# Reading the interface between a helical minibinder and an Aha1 domain

The target is an Aha1 domain protein from Gammaproteobacteria: MADSLHQIEIHADKADVFKALTTNPGIQGWWTSDCDVASDEGGLCHFYFNNRQTHFVMRAQKLLSNQRIFWVCEDGPKEWQQTELWWEITEIAEKHCQLDFKHMNWQRDDGLFPLCNSTWGTLMSHLKNYCETGSKDPLFTDPISISA

The starting design is a 64-residue minibinder: SELSLEELEERVNMYIIPAMAYIRRHFGIDVDAEQAKEFMKKNKVAPFLKYYKQYEELKKRLGQ

Predicted starting complex, target first:
Amino acid sequence: MADSLHQIEIHADKADVFKALTTNPGIQGWWTSDCDVASDEGGLCHFYFNNRQTHFVMRAQKLLSNQRIFWVCEDGPKEWQQTELWWEITEIAEKHCQLDFKHMNWQRDDGLFPLCNSTWGTLMSHLKNYCETGSKDPLFTDPISISA
Amino acid sequence: SELSLEELEERVNMYIIPAMAYIRRHFGIDVDAEQAKEFMKKNKVAPFLKYYKQYEELKKRLGQ
């Protein structure tokens, strides 16, 4: 088993960091332009990639306002199913947070784990930039397809 | 028998997604999945090639 662990500092209000992780406009600011995230604890969050060819479904298992988000992957690629995503926001000072992210309960580290671990690192930089500047730059967008 | 066609397709698709993002960022070119796949083949991306070869071989064996 393996766990993906990432830690960054974000110069923003903890509420802004929490909104970036828990709202459609938030997710669309740093991760993917195509999502539908639940507003309430126990709801489902849908994340789509490559014209919906890849789809993750997360259960928002715990939502502790401005502090903690806990997702369980209920559907998606087999290696992601039943993995756990934990987000912890710790206020260091005014408009200065530490974000701890864990993607846990991987059954193997020799499949997609290395790719996803590296990709999370890139995504953390996008999340930081979105929270600090408000500039939307999701890592994943669908290409515009123009049929002949 | 270790990986099914579906599992191989999932892994191939999971490599395509960040490759599309990489190409957009480093070359300023929006590409589709097929173009990203050709990029990874041309640039010899080893983990992708491993799964892609297994996928294509199994597909051929199953007559698909």
């Amino acid at each position: 088993m393996a766990d993906s662990l990432h830690q960054i500092e974000i110069h923003a209000d903890k509420a802004d960091v929490f909104k970036a992780l828990t709202t459609n406009p938030g997710i669309q600011g740093w991760w993917t332009s195509d999502c539908d995230v639940a507003s309430d604890e126990g709801g489902l969050c849908h994340f789509y990639f490559n014209n919906r060819q890849t789809h993750f479904v997360m259960r928002a298992q715990k939502l502790l306002s401005n502090q903690r988000i806990f997702w369980v992957c209920e559907d998606g690629p087999k290696e992601w199913q039943q993995t756990e995503l934990w987000w912890e926001i710790t206020e260091i000072a005014e408009k200065h947070c530490q974000l701890d992210f864990k993607h846990m309960n991987w059954q193997r580290d020799d499949g997609l784990f290395p790719l996803c671990n590296s990709t999370w690192g890139t995504l953390m930089s996008h999340l930081k930039n979105y929270c600090e500047t408000g500039s939307k730059d999701p890592l994943f967008t669908d290409p515009i397809s123009i049929s002949a | 028998s270790e990986l099914s066609l579906e599992e191989l397709e999932e892994r191939v698709n999971m490599y395509i997604i960040p490759a599309m993002a990489y190409i957009r960022r480093h070359f300023g070119i929006d590409v589709d999945a097929e173009q990203a796949k050709e990029f990874m083949k041309k640039n010899k991306v080893a983990p992708f090639l491993k799964y892609y070869k297994q996928y294509e071989e199994l597909k051929k064996r199953l007559g698909q």

The site on the target combines nonpolar side chains, including Phe49, Phe56, Pro77, Leu112, Leu115, Leu139 and Phe140, with charged ones such as Lys78, Glu79 and Asp137. The binder lays its first helix across this surface. All structures and binding outcomes here are computed, with none measured in the laboratory.

Each mutant is built on the current lead, the best design so far, and compared with it.

## 1. Histidine in place of Tyr15

The binder's Tyr15, in the first helix, rests against the target's Leu112 and Leu115. Histidine here is predicted to strengthen the interface. His15 keeps only the Leu115 contact, so the contacts do not explain the gain. The mutation is carried forward.

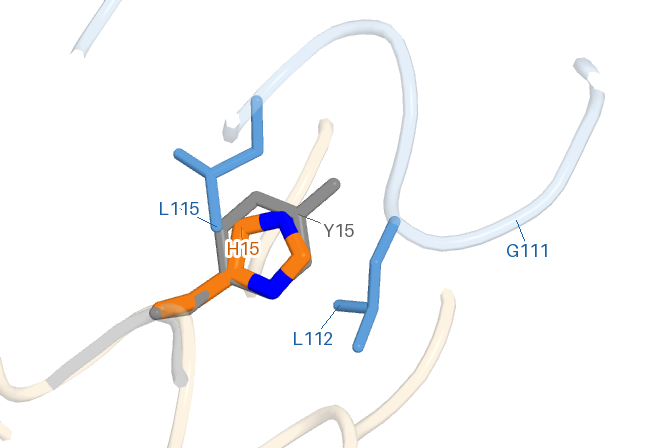
Histidine (orange) in place of Tyr15 (gray), with the target's Gly111, Leu112 and Leu115 in blue. The close-ups each come from a single predicted structure, whose polar contacts are dashed; the text follows the consensus of the predictions, so the two can differ.

## 2. Isoleucine in place of Glu10

The binder's Glu10 lies against the target's Pro77 and hydrogen-bonds to the backbone of Lys78. In the isoleucine mutant, modelled binding is far weaker than in the current lead, and no reliable pose emerges. A hydrocarbon side chain cannot make that hydrogen bond, which may account for the loss.

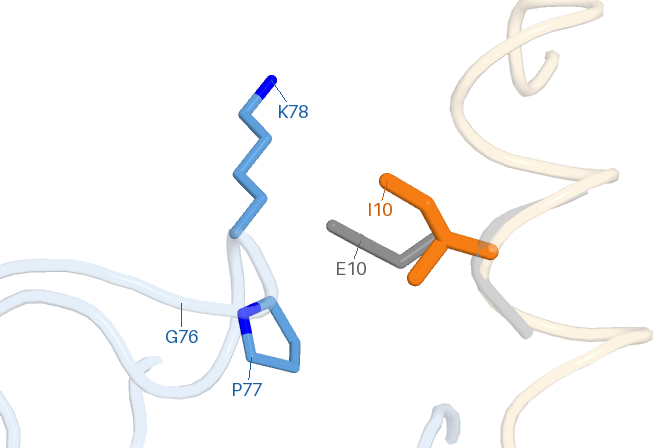
Isoleucine in place of Glu10, overlaid on the earlier pose beside the target's Pro77 and Lys78.

## 3. Tyrosine in place of Asp30

Asp30, in a binder loop, touches the target's Ile144. With tyrosine there, binding is expected to weaken sharply. The binder's placement becomes uncertain; perhaps the loop needs a short polar residue or lacks room for a ring.

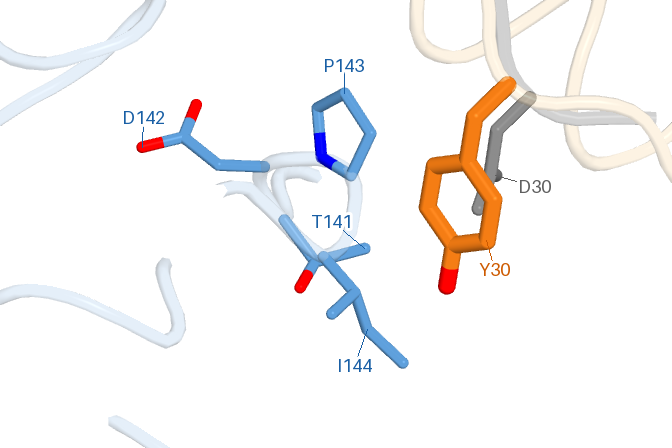
Tyrosine in place of Asp30, near the target's Pro143 and Ile144.

## 4. Methionine in place of Tyr51

Tyr51, in the binder's third helix, grazes the target's Asp110 and Gly111. Carrying methionine instead, the binder is predicted to underperform the current lead and has no dependable pose. Such light contact explains little, though the ring may help support the binder's own fold.

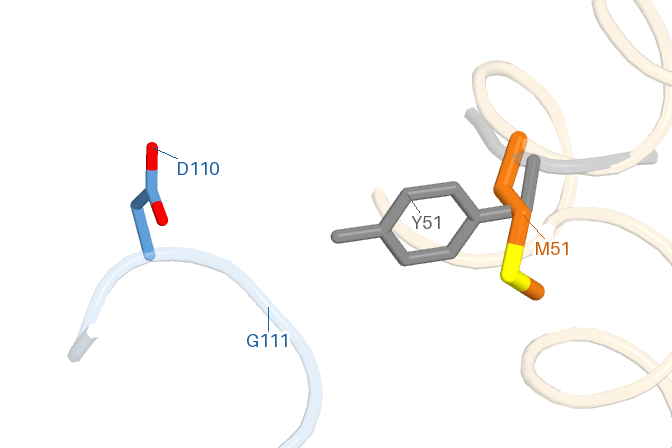
Methionine in place of Tyr51, near the target's Asp110 and Gly111.

## 5. Methionine in place of Ala21

The binder's Ala21 sets its methyl group against the target's Leu139 and Phe140. Computed binding after the change to methionine is much weaker, with no convincing arrangement of the two proteins. The helix probably sits too close to the target here for a longer side chain.

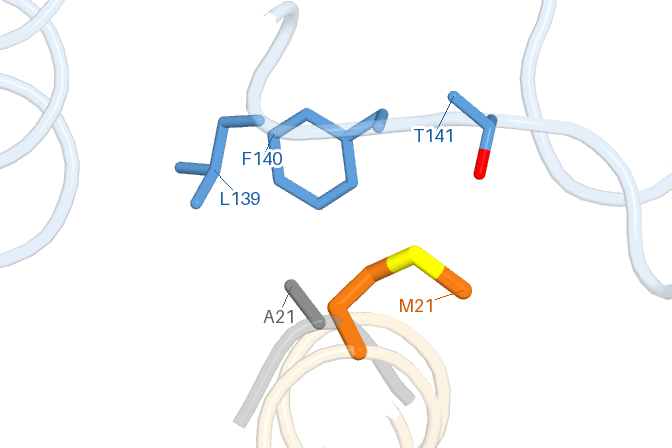
Methionine in place of Ala21, facing the target's Leu139 and Phe140.

## 6. Arginine in place of Ala21

Arginine now replaces the same alanine, next to the target's Leu139 and Phe140. This mutant is predicted to bind far less tightly than the current lead, and its pose is unresolved. Bulk is again a likely cause, compounded by a charge among nonpolar groups.

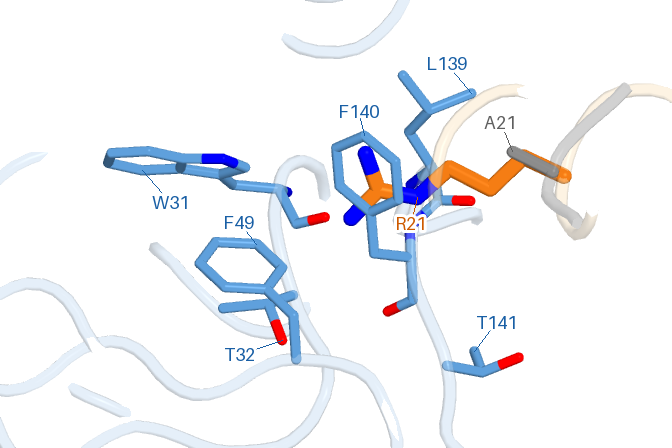
Arginine in place of Ala21, overlaid on the earlier pose near the target's Phe49, Leu139 and Phe140.

## 7. Threonine in place of Met20

In the current lead, Met20 reaches the target's Asn50 and Pro143. The model indicates that threonine weakens the interface. Thr20 only brushes Asn50, while the binder's Asp30 picks up contact with Pro143. Threonine seems too short to span the two target residues.

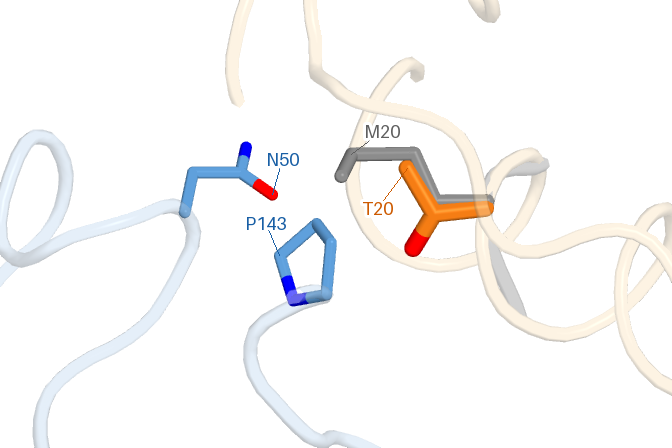
Threonine in place of Met20, with the target's Asn50 and Pro143.

## 8. Glutamine in place of Arg25

The binder's Arg25 forms a salt bridge with the target's Asp137. In the glutamine mutant, the predicted association is far weaker and no pose is well defined. Glutamine gives up both charge and reach, and either could matter here.

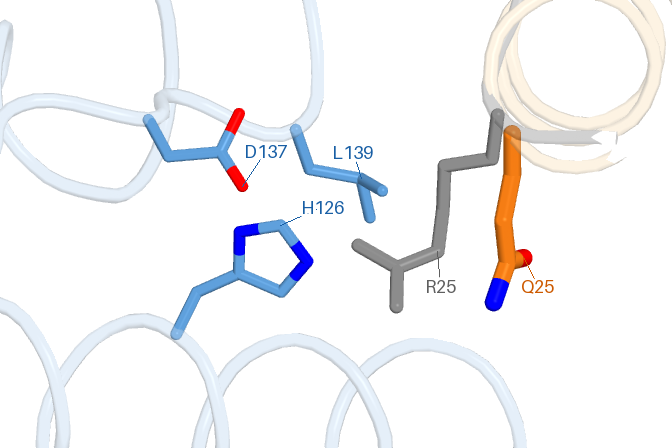
Glutamine in place of Arg25, overlaid on the earlier pose near the target's His126, Asp137 and Leu139.

## 9. Histidine in place of Glu7

Glu7, early in the binder's first helix, lies along the target's Lys78 and pairs with its charge. When histidine is introduced, modelled binding falls steeply and the docking becomes unreliable. Histidine offers no negative charge, so the lost salt bridge is the probable cause.

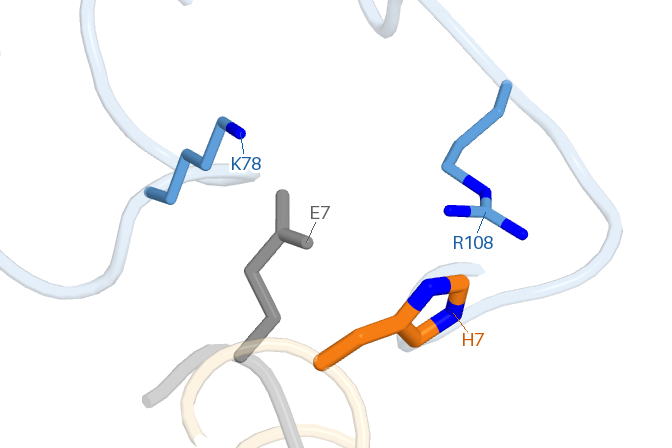
Histidine in place of Glu7, with the target's Lys78 and Arg108.

## 10. Isoleucine in place of Ala21

This mutation offers the target's Leu139 and Phe140 a branched hydrocarbon instead of the methyl of Ala21. With isoleucine present, the binder is expected to fall far behind the current lead. No trustworthy pose is found, suggesting that nonpolar character cannot make up for excess size.

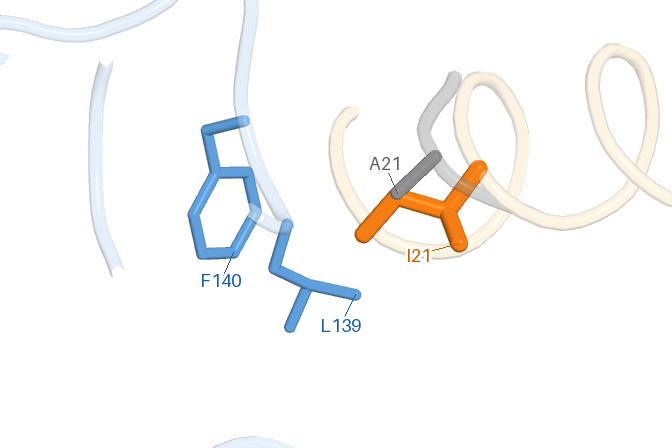
Isoleucine in place of Ala21, facing the target's Leu139 and Phe140.

## 11. Lysine in place of Met14

The binder's Met14 nestles among the target's Phe56, Pro77 and Leu112. Predicted binding after the change to lysine is much weaker, and the complex has no settled geometry. The two side chains are similar in length, so the likely penalty is burying a charge in a hydrophobic patch.

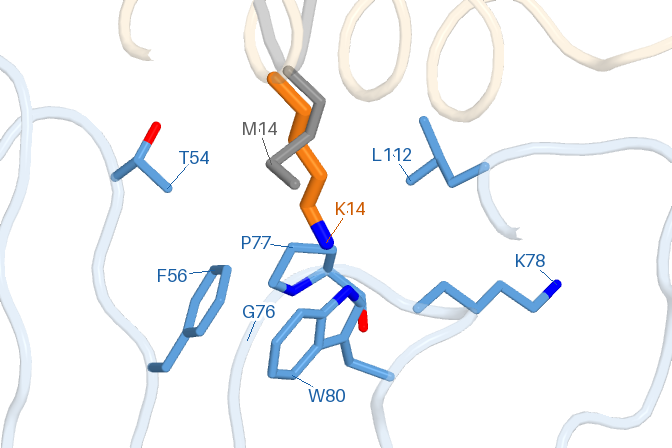
Lysine in place of Met14, overlaid on the earlier pose among the target's Phe56, Pro77 and Leu112.

## 12. Valine in place of Ile17, threonine in place of Gln35

The binder's Ile17 contacts the target's Phe49, Thr54 and Phe140, while Gln35, in the second helix, has no regular partner on the target. The double mutant is computed to bind far less tightly than the current lead and yields no credible pose. Valine trims the packing surface and threonine is a poor helix former, but the loss cannot be assigned to either alone.

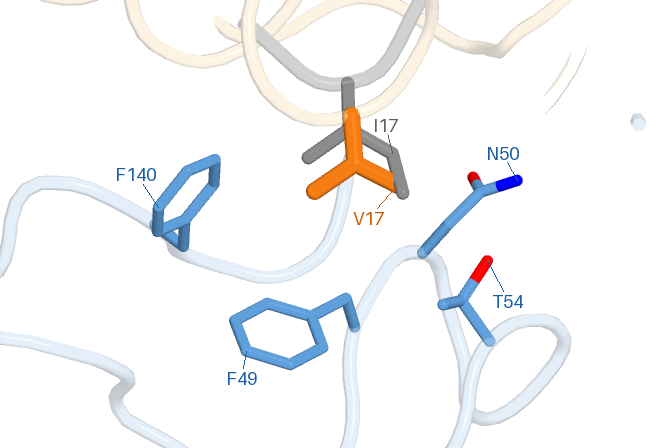
Valine in place of Ile17, with the target's Phe49, Thr54 and Phe140.

## 13. Valine in place of Pro18

Pro18, within the binder's first helix, only skims the target's Leu115, Thr119 and Phe140. According to the model, valine greatly strengthens the interface. Val18 packs against Leu115 and Phe140, and the binder's Arg24 gains a salt bridge to the target's Asp137, although Ile17 loses touch with the target's Thr54.

Valine probably helps both by fitting the nonpolar surface and by restoring the backbone NH that proline denies a helix. It joins His15 in the current lead.

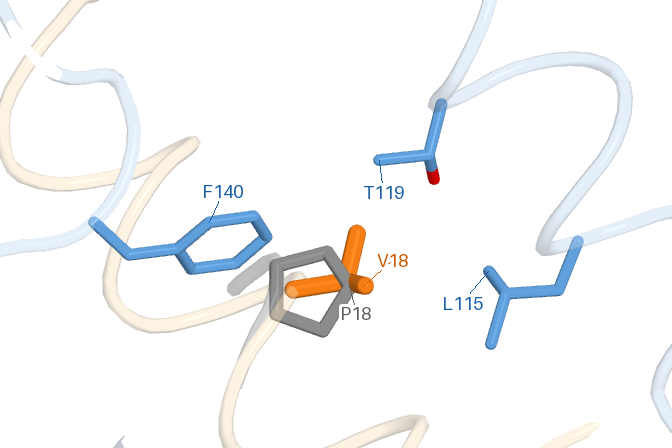
Valine in place of Pro18, with the target's Leu115, Thr119 and Phe140.

## 14. Tyrosine in place of Ala21

Ala21 still faces the target's Leu139 and Phe140 in the new lead. In the tyrosine mutant, predicted binding is far weaker. The ring touches Thr122 and Leu139 but not Phe140. The binder's Ile17 regains the target's Thr54, while Met20 loses Pro143 and Arg24 loses its bridge to Asp137. The added bulk appears to shift the helix.

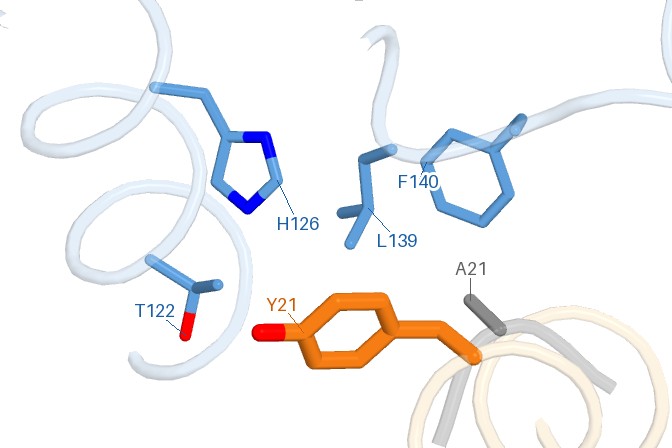
Tyrosine in place of Ala21, among the target's Thr122, His126, Leu139 and Phe140.

## 15. Leucine in place of Ile17, methionine in place of Tyr22

The binder's Ile17 now touches the target's Phe49 and Phe140, and Tyr22 makes no lasting contact with the target. When both mutations are applied, binding is expected to strengthen. Leu17 adds Thr54 to the two phenylalanines, and Met22 reaches the target's Thr122. The binder's Arg25 also meets Thr122 and hydrogen-bonds to His126.

The helix seems to seat more fully, though neither mutation can be credited alone. Both are carried forward.

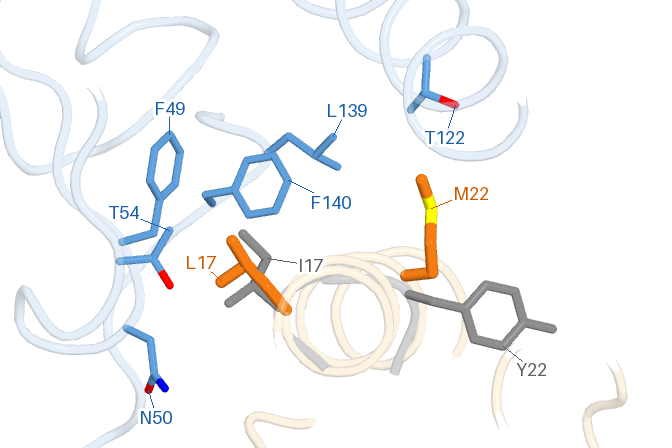
Leucine in place of Ile17 and methionine in place of Tyr22, with the target's Phe49, Thr54, Thr122 and Phe140.

## 16. Valine in place of Leu17

The binder's Leu17 spans the target's Phe49, Thr54 and Phe140. With valine there, the binder is predicted to track the current lead closely. Val17 keeps both phenylalanines and gives up Thr54, which thus appears dispensable. The loss in mutant 12 may therefore reflect Thr35 or the earlier sequence background. Leucine stays.

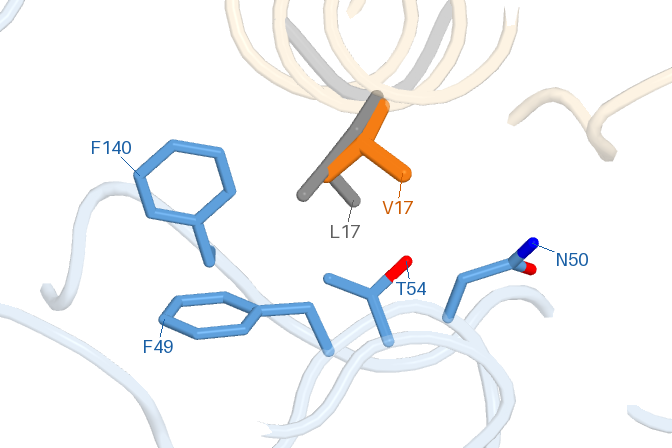
Valine in place of Leu17, with the target's Phe49, Thr54 and Phe140.

## 17. Glutamine in place of Glu10, glycine in place of Arg11

The binder's Glu10 engages the target's Pro77 and Lys78 backbone. Arg11 pairs with the target's Glu79 and lies against Gly111 and Leu112, close to the like charge of Arg108. Modelled binding after the two mutations is weaker.

Gln10 preserves the glutamate's contacts, whereas Gly11 merely grazes Leu112. The binder's Tyr51 moves its hydrogen bond from the target's Asp110 backbone to that of Gly111, and the backbone of Ser1 bonds to the target's Arg108. The lost salt bridge and glycine's flexibility are plausible causes, but neither mutation is tested alone.

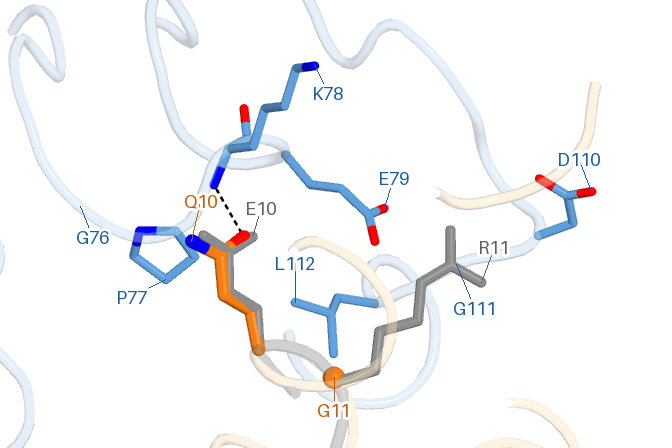
Glutamine in place of Glu10 and glycine in place of Arg11, near the target's Pro77, Lys78, Glu79 and Leu112.

## 18. Isoleucine in place of Val18

In the current lead, Val18 rests on the target's Leu115. The isoleucine mutant is predicted to bind about as tightly. Ile18 also reaches Thr119 and Phe140, and the binder's Arg24 packs against the target's Thr141. There seems to be room for the extra carbon but little to gain from it, and valine is retained.

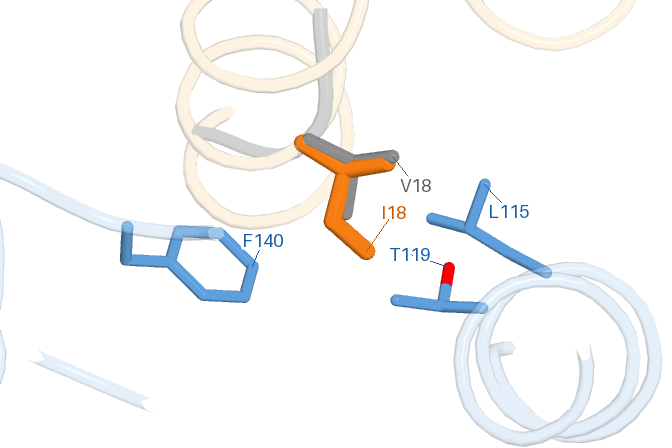
Isoleucine in place of Val18, with the target's Leu115, Thr119 and Phe140.

## 19. Lysine in place of Leu62

Leu62, near the end of the binder's third helix, has no consistent contact with the target. The model finds that lysine leaves the interface essentially intact. Lys62 likewise finds no partner, which probably explains the indifference. The mutation is not adopted.

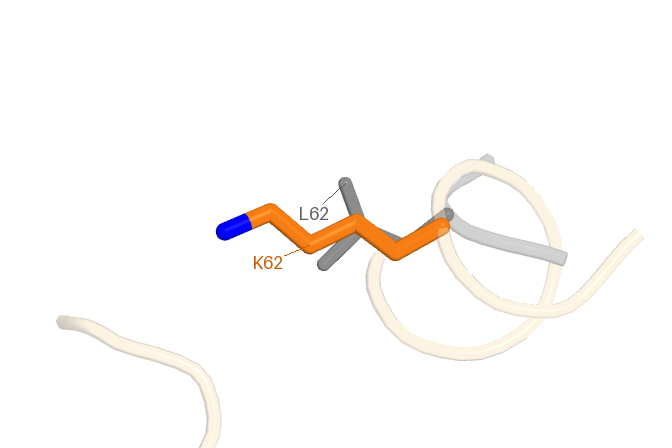
Lysine in place of Leu62, with no target residue near enough to be drawn.

## What the target asks of a binder

The best design is mutant 15, which carries His15, Leu17, Val18 and Met22. Its interface is modelled with confidence, and its predicted binding is far stronger than that of the starting design.

Its sequence is: SELSLEELEERVNMHILVAMAMIRRHFGIDVDAEQAKEFMKKNKVAPFLKYYKQYEELKKRLGQ

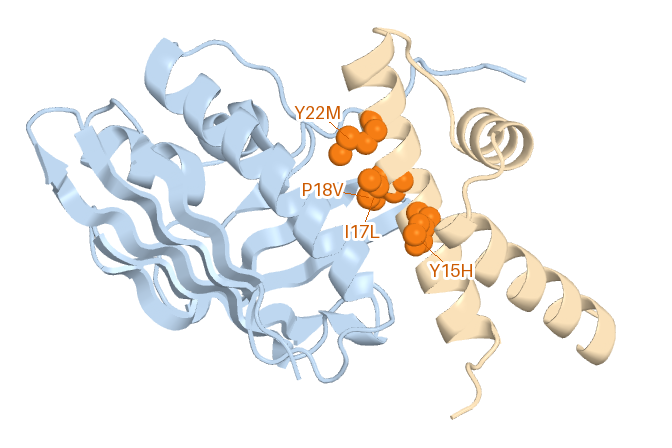
The final complex, with the target in pale blue, the binder in pale orange and the side chains that differ from the start as orange spheres.

The predictions favor one helix with a closely fitted nonpolar face. Binder position 14 suits methionine against the target's Phe56, Pro77 and Leu112. Position 17 takes leucine or valine against Phe49 and Phe140, and position 18 prefers valine or isoleucine to proline beside Leu115, where histidine at 15 also outperforms tyrosine. Methionine supplies reach at 20, toward Asn50 and Pro143, and at 22, toward Thr122, though the latter is tested only alongside Leu17. Position 21 should stay small against Leu139 and Phe140, since every larger residue tried fares far worse than alanine.

Polar groups flank this face. The models favor glutamate at binder position 7 for the charge of the target's Lys78, a hydrogen-bonding side chain at 10 for its backbone, and probably arginine at 11 for Glu79. In the best design, Arg24 hydrogen-bonds to the target's Thr141 and the backbone of Pro138 and Leu139, while Arg25 bonds to His126. Outside this helix, Asp30 and Tyr51 appear worth keeping.

The predictions argue against bulk at 21, charge at 14, proline at 18, a short side chain at 20, and removing the polar anchors at either end.